# Editing an antibody Fv against UPF0102 protein BR63_06075

The target is UPF0102 protein BR63_06075, from Bacillota: MDRKRMGQVAEEAAVHYLKHQGYQILERNYRSPLGEIDIIAEDRNTLVFIEVRSRQGTRFGLPQETVNWAKQQKVKRIATHYLKTKNAWKKACRFDVVGILFNEEGEVKSLELIRDAF

The starting Fv, with heavy (HC) and light (LC) chains each numbered sequentially: VH: EVQLVQSGAEVKKPGASVKVSCKASGYTFTDHRMHWVRQAPGQGLEWIGGINLKRGRTKYRQKFQGRVTMTADTSTSTVYMELSSLRSEDTAVYYCARDKPPPAPYSLGRALDVWGQGTLVTVSS VL: DVQVTQSPSSLSASVGDRVTITCRSSQSNGKIIRFVFISWYLHKPGKAPQLLIYEDTNRASGVPDRFSGSGSGTDFTLTISSLQPEDFATYYCMQSWDGSLTFGQGTKVEIK

Structure prediction before any mutation:
Amino acid sequence: MDRKRMGQVAEEAAVHYLKHQGYQILERNYRSPLGEIDIIAEDRNTLVFIEVRSRQGTRFGLPQETVNWAKQQKVKRIATHYLKTKNAWKKACRFDVVGILFNEEGEVKSLELIRDAF
Amino acid sequence: EVQLVQSGAEVKKPGASVKVSCKASGYTFTDHRMHWVRQAPGQGLEWIGGINLKRGRTKYRQKFQGRVTMTADTSTSTVYMELSSLRSEDTAVYYCARDKPPPAPYSLGRALDVWGQGTLVTVSS
Amino acid sequence: DVQVTQSPSSLSASVGDRVTITCRSSQSNGKIIRFVFISWYLHKPGKAPQLLIYEDTNRASGVPDRFSGSGSGTDFTLTISSLQPEDFATYYCMQSWDGSLTFGQGTKVEIK
């Protein structure tokens, strides 16, 4: 499966399962001058910024492990921009990661949500 | 009409092997995975393994690895399960069951929507 | 392997009662949530199991609307809103993870 197709399937899977967990999806592919956040959602009264990571056939290194320190800081800066733009800076916020592993056949093998991941 | 028809009851001695067949009809055979599930007397349902009929790949529950072999004959739309080194604990009704494909490529939801009638395998000395 | 635990193991109820069966998926700590789907099956002695609910909440074709499924996080529920005489059976939940299927231990529903 090519990377663009895999990224699309991974995002659809994340949205589907987050809704199943009671998240309300607010934004997908939020773009700012500072970069992009994959999903912005609300979990009860908490605003959640969500990175979706995926891999195919990984022997080591789960998908969620690809969110290094630099990426984490970038996502935090984009989230700050969102909070100011939406005048939502008083809301509790959280950063989650959805990790998706595909098998060699392109089917979802595992899907995990890491709450409060960074 | 979708049907899975299994071979008849078998009586085996410990140490023998048994091969159960499951003939599918009423659908495109290779579009669905096939699974085998058993129920021993007084016990719950237990997944044994499954076969991807497009690719011929199998996955077995760990406790059966090395004793079970699943095969298929696409020309007759038939899946086989062979269980070797039989023990009295293998006495059970064995079912084949068709995998319901998930509605979207991202879905993990697996369900067994059509089942065979079951095959009683009795292992006694 | 991912484990699935059903409760109760058995129950007795009268025709017309509301019956609730739960299925709990084994999980890592509360920080990491595995996304799973549950299907529910009815099994009577001498008959093949029958799919009731797939993907947590969807009734299979021909299944009466007194059967409903719900789920939250690691906990999933099958509800029979008004038990009928033909609902005397053993019920199983099932999930998949990493290509393997796992059944719960089963819940035997006995009608008084």
């Amino acid at each position: 499966m090519d990377r663009k197709r895999m990224g699309q399937v991974a995002e659809e899977a994340a949205v589907h399962y987050l809704k199943h967990q009671g998240y309300q999806i607010l934004e997908r592919n939020y773009r700012s001058p500072l970069g992009e956040i994959d999903i912005i959602a609300e979990d009860r009264n908490t605003l959640v910024f969500i990175e979706v990571r995926s891999r195919q056939g990984t022997r080591f290194g789960l998908p969620q492990e690809t969110v290094n320190w630099a990426k984490q800081q970038k996502v935090k800066r984009i989230a700050t921009h969102y909070l100011k733009t939406k005048n939502a800076w008083k809301k509790a916020c959280r950063f989650d990661v959805v990790g998706i592993l595909f098998n060699e056949e392109g089917e979802v093998k595992s899907l995990e949500l890491i709450r409060d991941a960074f | 009409e979708v049907q899975l028809v299994q071979s008849g009851a078998e009586v085996k001695k410990p140490g023998a092997s048994v091969k159960v067949s499951c003939k599918a009809s009423g659908y495109t055979f290779t579009d669905h995975r096939m699974h085998w599930v058993r129920q021993a007397p007084g016990q719950g349902l237990e997944w044994i393994g499954g076969i991807n009929l497009k690719r011929g790949r199998t996955k077995y529950r760990q406790k059966f690895q090395g004793r079970v072999t699943m095969t298929a004959d696409t020309s007759t739309s038939t899946v086989y399960m062979e269980l070797s080194s039989l023990r009295s604990e293998d006495t059970a009704v064995y079912y084949c069951a068709r995998d319901k494909p998930p509605p979207a490529p991202y879905s993990l939801g697996r369900a067994l929507d059509v089942w065979g009638q079951g095959t009683l395998v009795t292992v006694s000395s | 392997d991912v484990q699935v635990t059903q409760s109760p193991s058995s129950l007795s109820a009268s025709v017309g009662d509301r019956v609730t069966i739960t299925c709990r998926s084994s999980q890592s700590n509360g920080k990491i949530i595995r996304f799973v789907f549950i299907s529910w099956y009815l099994h009577k002695p001498g008959k093949a199991p029958q799919l009731l609910i797939y993907e947590d909440t969807n009734r299979a074709s021909g299944v009466p609307d007194r059967f409903s499924g719900s789920g939250s996080g690691t906990d999933f529920t099958l509800t029979i809103s008004s038990l009928q005489p033909e609902d005397f059976a053993t019920y199983y939940c099932m999930q998949s993870w990493d290509g393997s299927l796992t059944f719960g231990q089963g819940t035997k529903v006995e009608i008084k």

Every structure and binding effect here is inferred by computation, not observed in an experiment.

## LC F35R

LC F35, in CDR-L1, rests against target Y17, Q21, L111 and L113 and shares a backbone hydrogen bond with L111. Relative to the start, our first working design, arginine is predicted to weaken the association. No reliable pose emerges, but a charge probably suits this largely hydrophobic patch poorly.

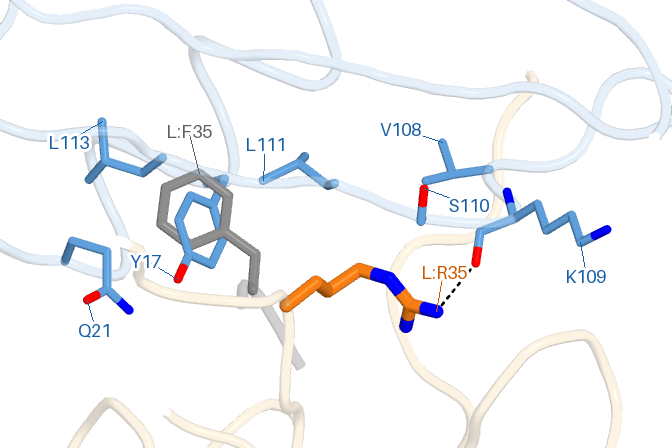
LC F35R near target Y17, Q21, L111 and L113, with the old side chain gray, the new one orange and target residues blue. Here and below, any dashes link polar atoms that lie close in one sampled model; the text follows the consensus of the predictions, so the two can differ.

## LC K31S

In the same loop, LC K31 lies against target R115, pairs with its backbone and hydrogen-bonds to the backbone of D116. In terms of predicted binding, serine is a step backward. Its placement is uncertain, so contacts cannot explain the loss.

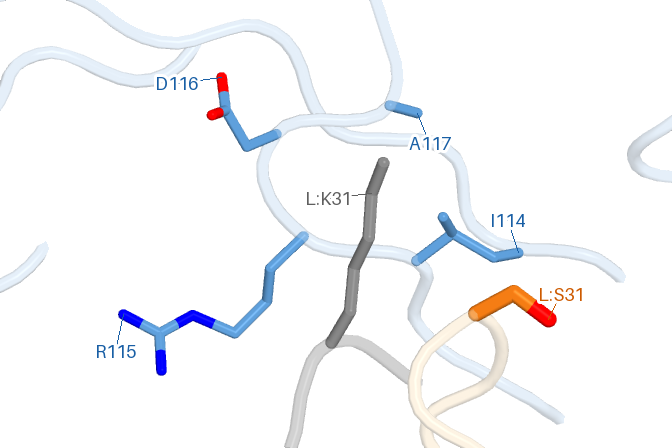
LC K31S, overlaid on the earlier pose, near target R115 and D116.

## LC K31F

This candidate replaces the same lysine, beside target R115 and D116, with phenylalanine. Computed binding goes down against the working design. The pose is again unresolved, but losses with both a small and a bulky replacement suggest that lysine's charge or flexible reach matters.

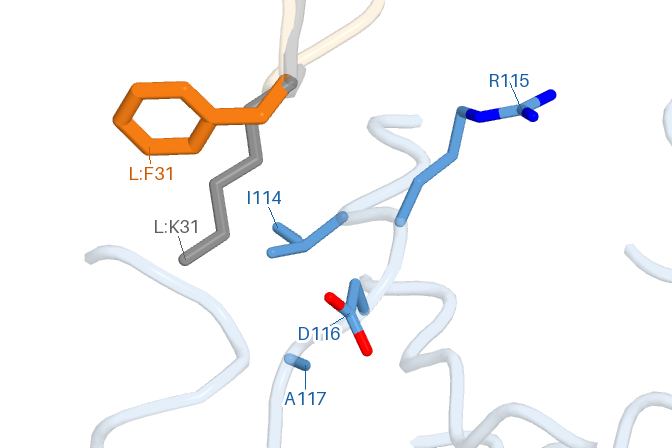
LC K31F beside target I114, R115 and D116.

## HC R110K, LC I32T and LC F35Q

HC R110, in CDR-H3, forms a salt bridge with target E107. LC I32 touches target E112, and LC F35 covers the patch around target Y17 and L111. For the triple variant, predicted binding strength shrinks. There is no dependable pose, and no single edit can take the blame.

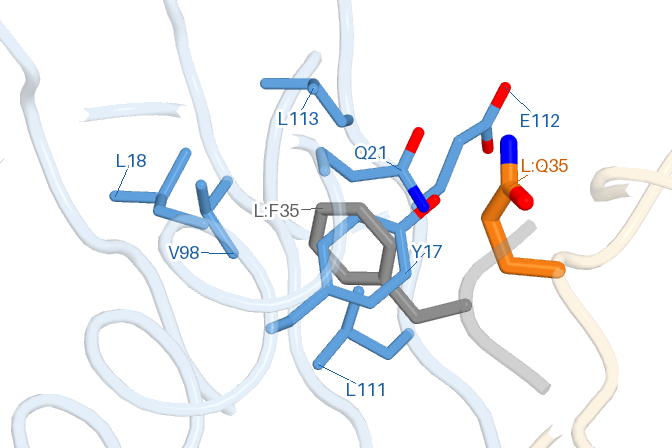
LC F35Q among target Y17, Q21, L111 and L113.

## LC D98V

LC D98, in CDR-L3, holds target K109 through a salt bridge, packing and a backbone hydrogen bond. Relative to the working design, valine leaves the modelled association about the same and is not kept. It makes no lasting target contact, so the aspartate's interactions may add little, as often happens with exposed salt bridges.

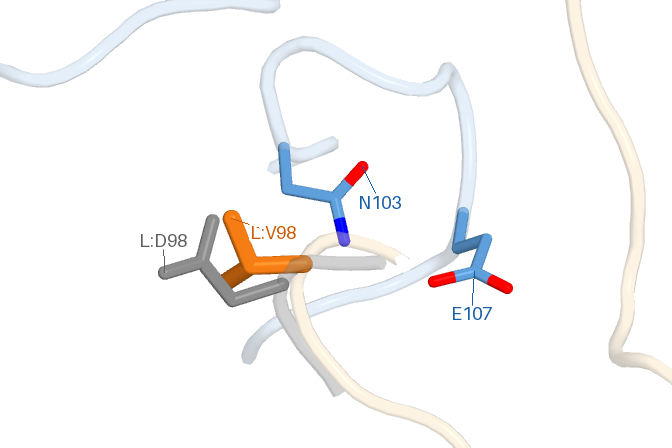
LC D98V near target N103 and E107, with the old binder overlaid on the new pose.

## HC S107L

HC S107, in CDR-H3, only grazes target Y17. In terms of predicted binding, leucine is an improvement, and it joins the working design. It settles against target H16, probably because its longer nonpolar side chain covers helix surface that serine cannot reach.

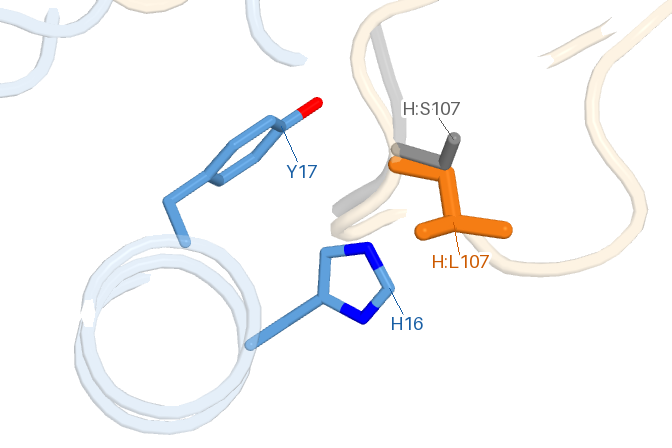
HC S107L beside target H16 and Y17.

## LC F35Q, LC F37Y and LC W97F

LC F35 and F37 both touch target Y17, while LC W97 lies along target S110, L111 and E112. With all three edits, computed binding is down against the working design.

LC Q35 keeps target Y17 and L111 but loses Q21 and L113. LC Y37 hydrogen-bonds to target H16 and touches H20, and LC F97 shifts to target K109. HC L108 also lets go of target Y17, and LC I33 of target Q21. The loss may reflect this wider rearrangement.

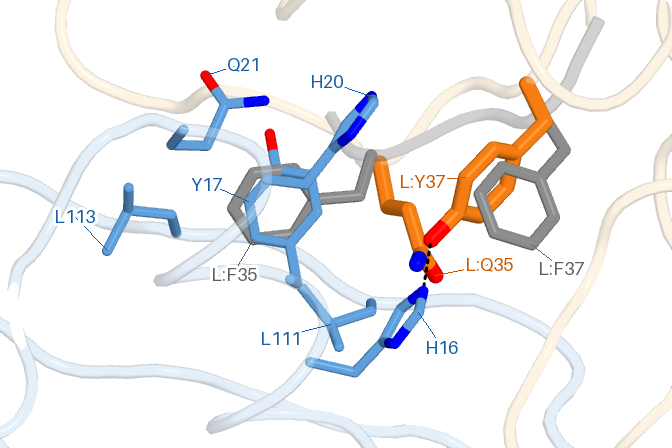
LC F35Q and F37Y with target H16, Y17, H20 and L111.

## HC P105V

HC P105, in CDR-H3, sits against V9 on the target helix. For the valine variant, predicted binding strength shrinks sharply. No trustworthy pose shows why, though proline's restricted backbone may hold the loop in a useful shape.

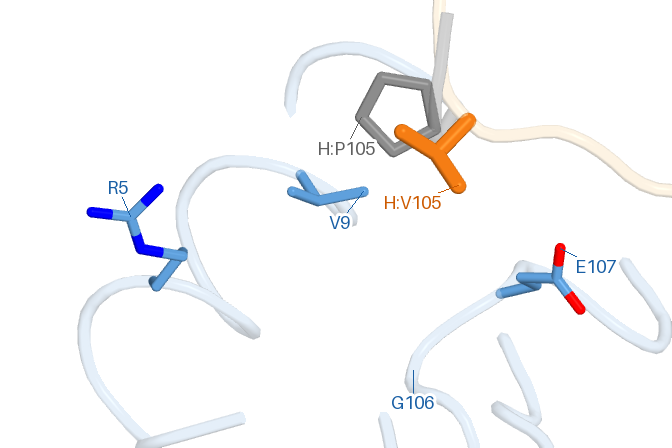
HC P105V with target R5, V9, G106 and E107.

## LC G99D

LC G99, in CDR-L3, makes only glancing contact with target K109. Aspartate is predicted to strengthen the association and enters the working design. It hydrogen-bonds to target N103 and leans on K109, gains that apparently outweigh the like charge of nearby target E105.

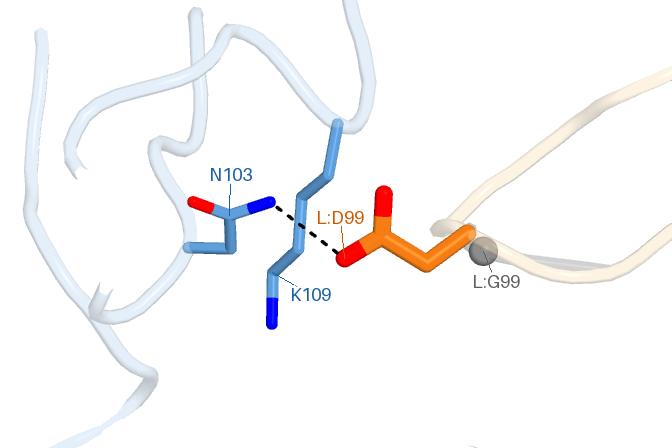
LC G99D beside target N103 and K109.

## LC I33L

LC I33, in CDR-L1, touches target Q21, L113 and R115 and pairs with the L113 backbone. In terms of modelled binding, leucine is a step back from the working design. It keeps everything except the R115 contact, suggesting that isoleucine's branching fits this strand better.

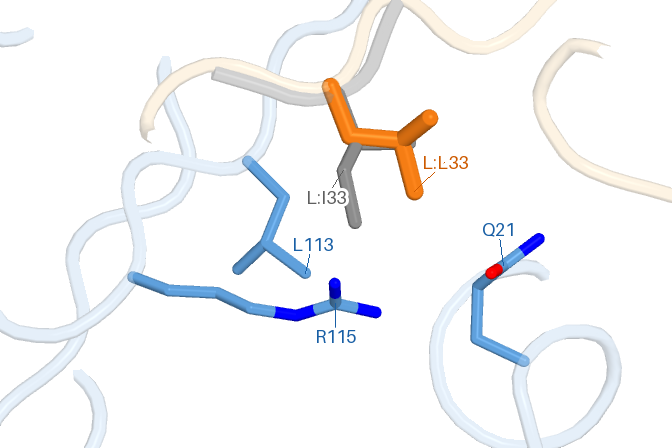
LC I33L against target Q21, L113 and R115.

## HC L107G, LC F35Q and LC D99G

HC L107 covers target H16, LC F35 spans the target's helix and strand, and LC D99 bonds to target N103. With these three edits, predicted binding falls far below the working design's.

Neither glycine keeps its predecessor's contacts, and LC Q35 again misses target Q21 and L113. HC L108 loses target Y17 and LC W97 loses target E112, although LC D56 gains a hydrogen bond to target H20. The cost probably reflects packing lost in several places.

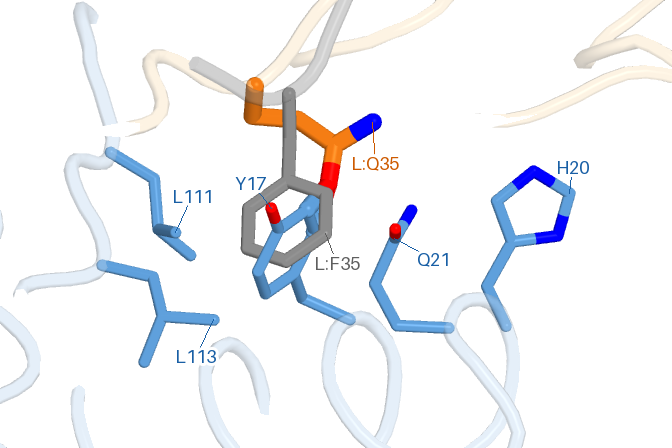
LC F35Q near target Y17, Q21, L111 and L113.

## LC F37T

LC F37, in CDR-L1, rests on target Y17. For the threonine variant, predicted binding strength grows, and the edit is carried forward. Threonine touches the same tyrosine, so the contacts do not explain the gain. A smaller side chain may simply fit more comfortably.

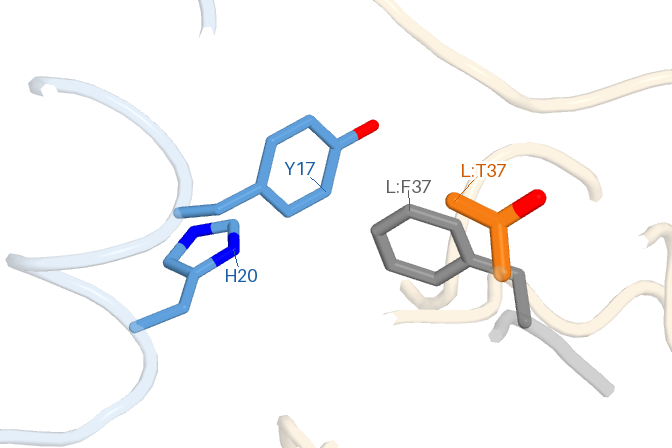
LC F37T beside target Y17 and H20.

## LC D98W

This candidate swaps LC D98, the salt-bridge partner of target K109, for tryptophan. Relative to the working design, the modelled association weakens greatly. The ring meets target F60 and K109, but LC W97 loses target L111 and E112, and HC L108 loses target S110. Since valine is tolerated here, disruptive bulk is a likelier cause than the missing charge.

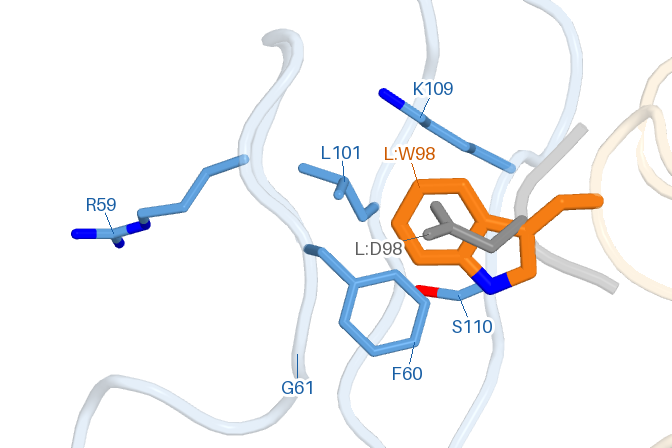
LC D98W among target F60, K109 and S110.

## HC Y106A

HC Y106, in CDR-H3, lies along target V9, E12, A13 and H16. In terms of predicted binding, alanine is neither a gain nor a loss, so tyrosine stays. Alanine retains only target E12 and A13, and HC L108 slips off target S110. The ring seems to contribute less than its footprint suggests.

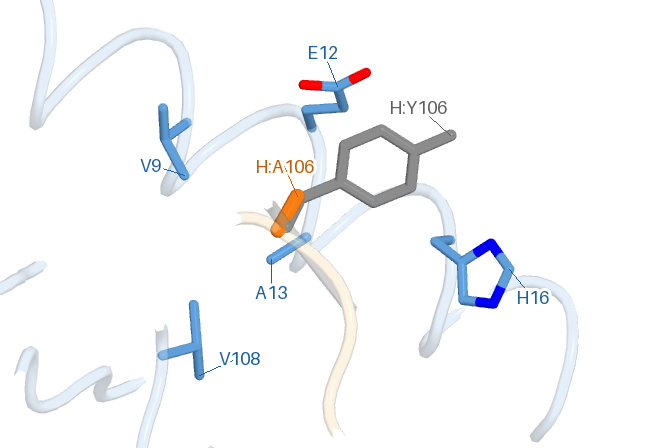
HC Y106A along target V9, E12, A13 and H16.

## HC R33Y, HC P103S and LC D99G

HC R33, in CDR-H1, forms a salt bridge with target E107. HC P103, in CDR-H3, has no consistent target contact, and LC D99 now only brushes target N103 and K109. With the three edits, computed binding is up, and this candidate becomes the working design.

HC Y33 hydrogen-bonds to target E105, and HC P102 gains contact with target E107. HC S103 finds no steady partner, while LC G99 skims target K109. The fit to the target's acidic loop may improve, but no edit can be credited alone.

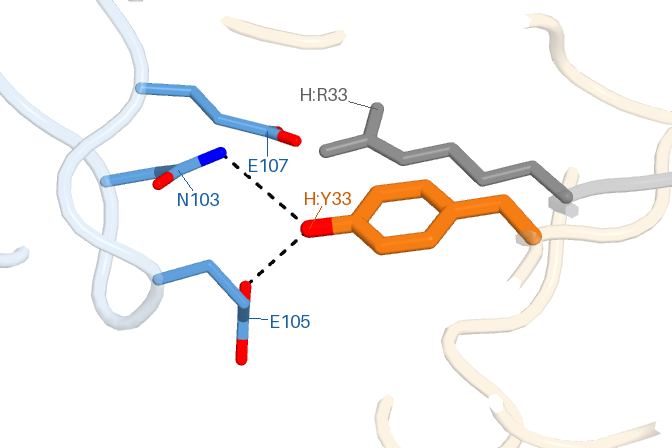
HC R33Y near target N103, E105 and E107.

## HC Y106H

HC Y106 now touches target E12, A13 and H16. For the histidine variant, predicted binding strength holds about level, and the working design is unchanged. Like alanine, histidine keeps target E12 and A13 and gives up H16, again suggesting that this contact is dispensable.

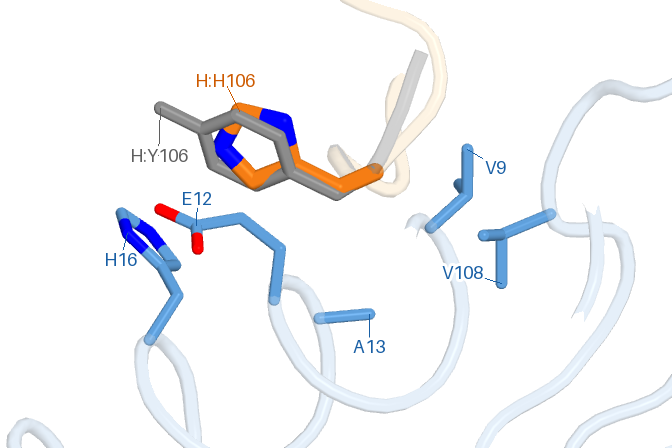
HC Y106H beside target E12, A13 and H16.

## The resulting design

The best design carries HC R33Y, HC P103S, HC S107L and LC F37T, with LC 99 back at glycine. It has a confidently modelled interface and is predicted to bind far better than the start.

Its sequence is: VH: EVQLVQSGAEVKKPGASVKVSCKASGYTFTDHYMHWVRQAPGQGLEWIGGINLKRGRTKYRQKFQGRVTMTADTSTSTVYMELSSLRSEDTAVYYCARDKPPSAPYLLGRALDVWGQGTLVTVSS VL: DVQVTQSPSSLSASVGDRVTITCRSSQSNGKIIRFVTISWYLHKPGKAPQLLIYEDTNRASGVPDRFSGSGSGTDFTLTISSLQPEDFATYYCMQSWDGSLTFGQGTKVEIK

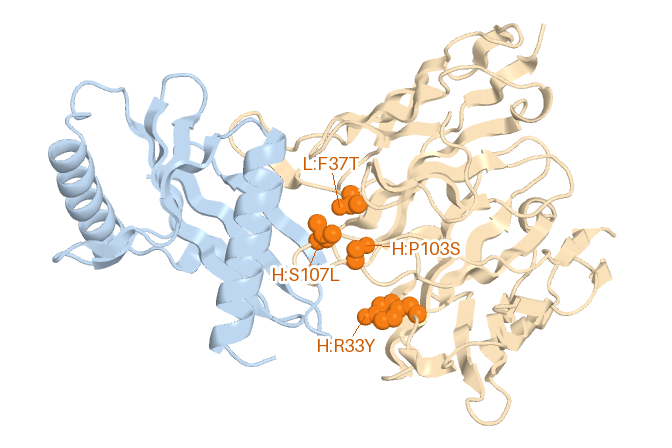
The whole complex, with the target pale blue, the binder pale orange and side chains that differ from the start as orange spheres.

## What this target wants from a binder

The predictions favor a CDR-L1 that pairs backbones with the target from L111 to R115, presenting lysine at LC 31, isoleucine at LC 33 and phenylalanine at LC 35. LC W97 covers the adjoining stretch, though it is never edited alone.

Along the target helix, they favor proline at HC 105, leucine at HC 107 against target H16, and compact threonine at LC 37 beside target Y17. HC 106 tolerates smaller residues. The target's acidic E104, E105 and E107 are met by HC arginines 55, 57 and 110 and by hydrogen bonds from HC Y33 and N52, whose individual worth is untested.

The predictions argue against charged or polar replacements at LC 35, great bulk at LC 98, and edits that pull HC L108 away from target Y17.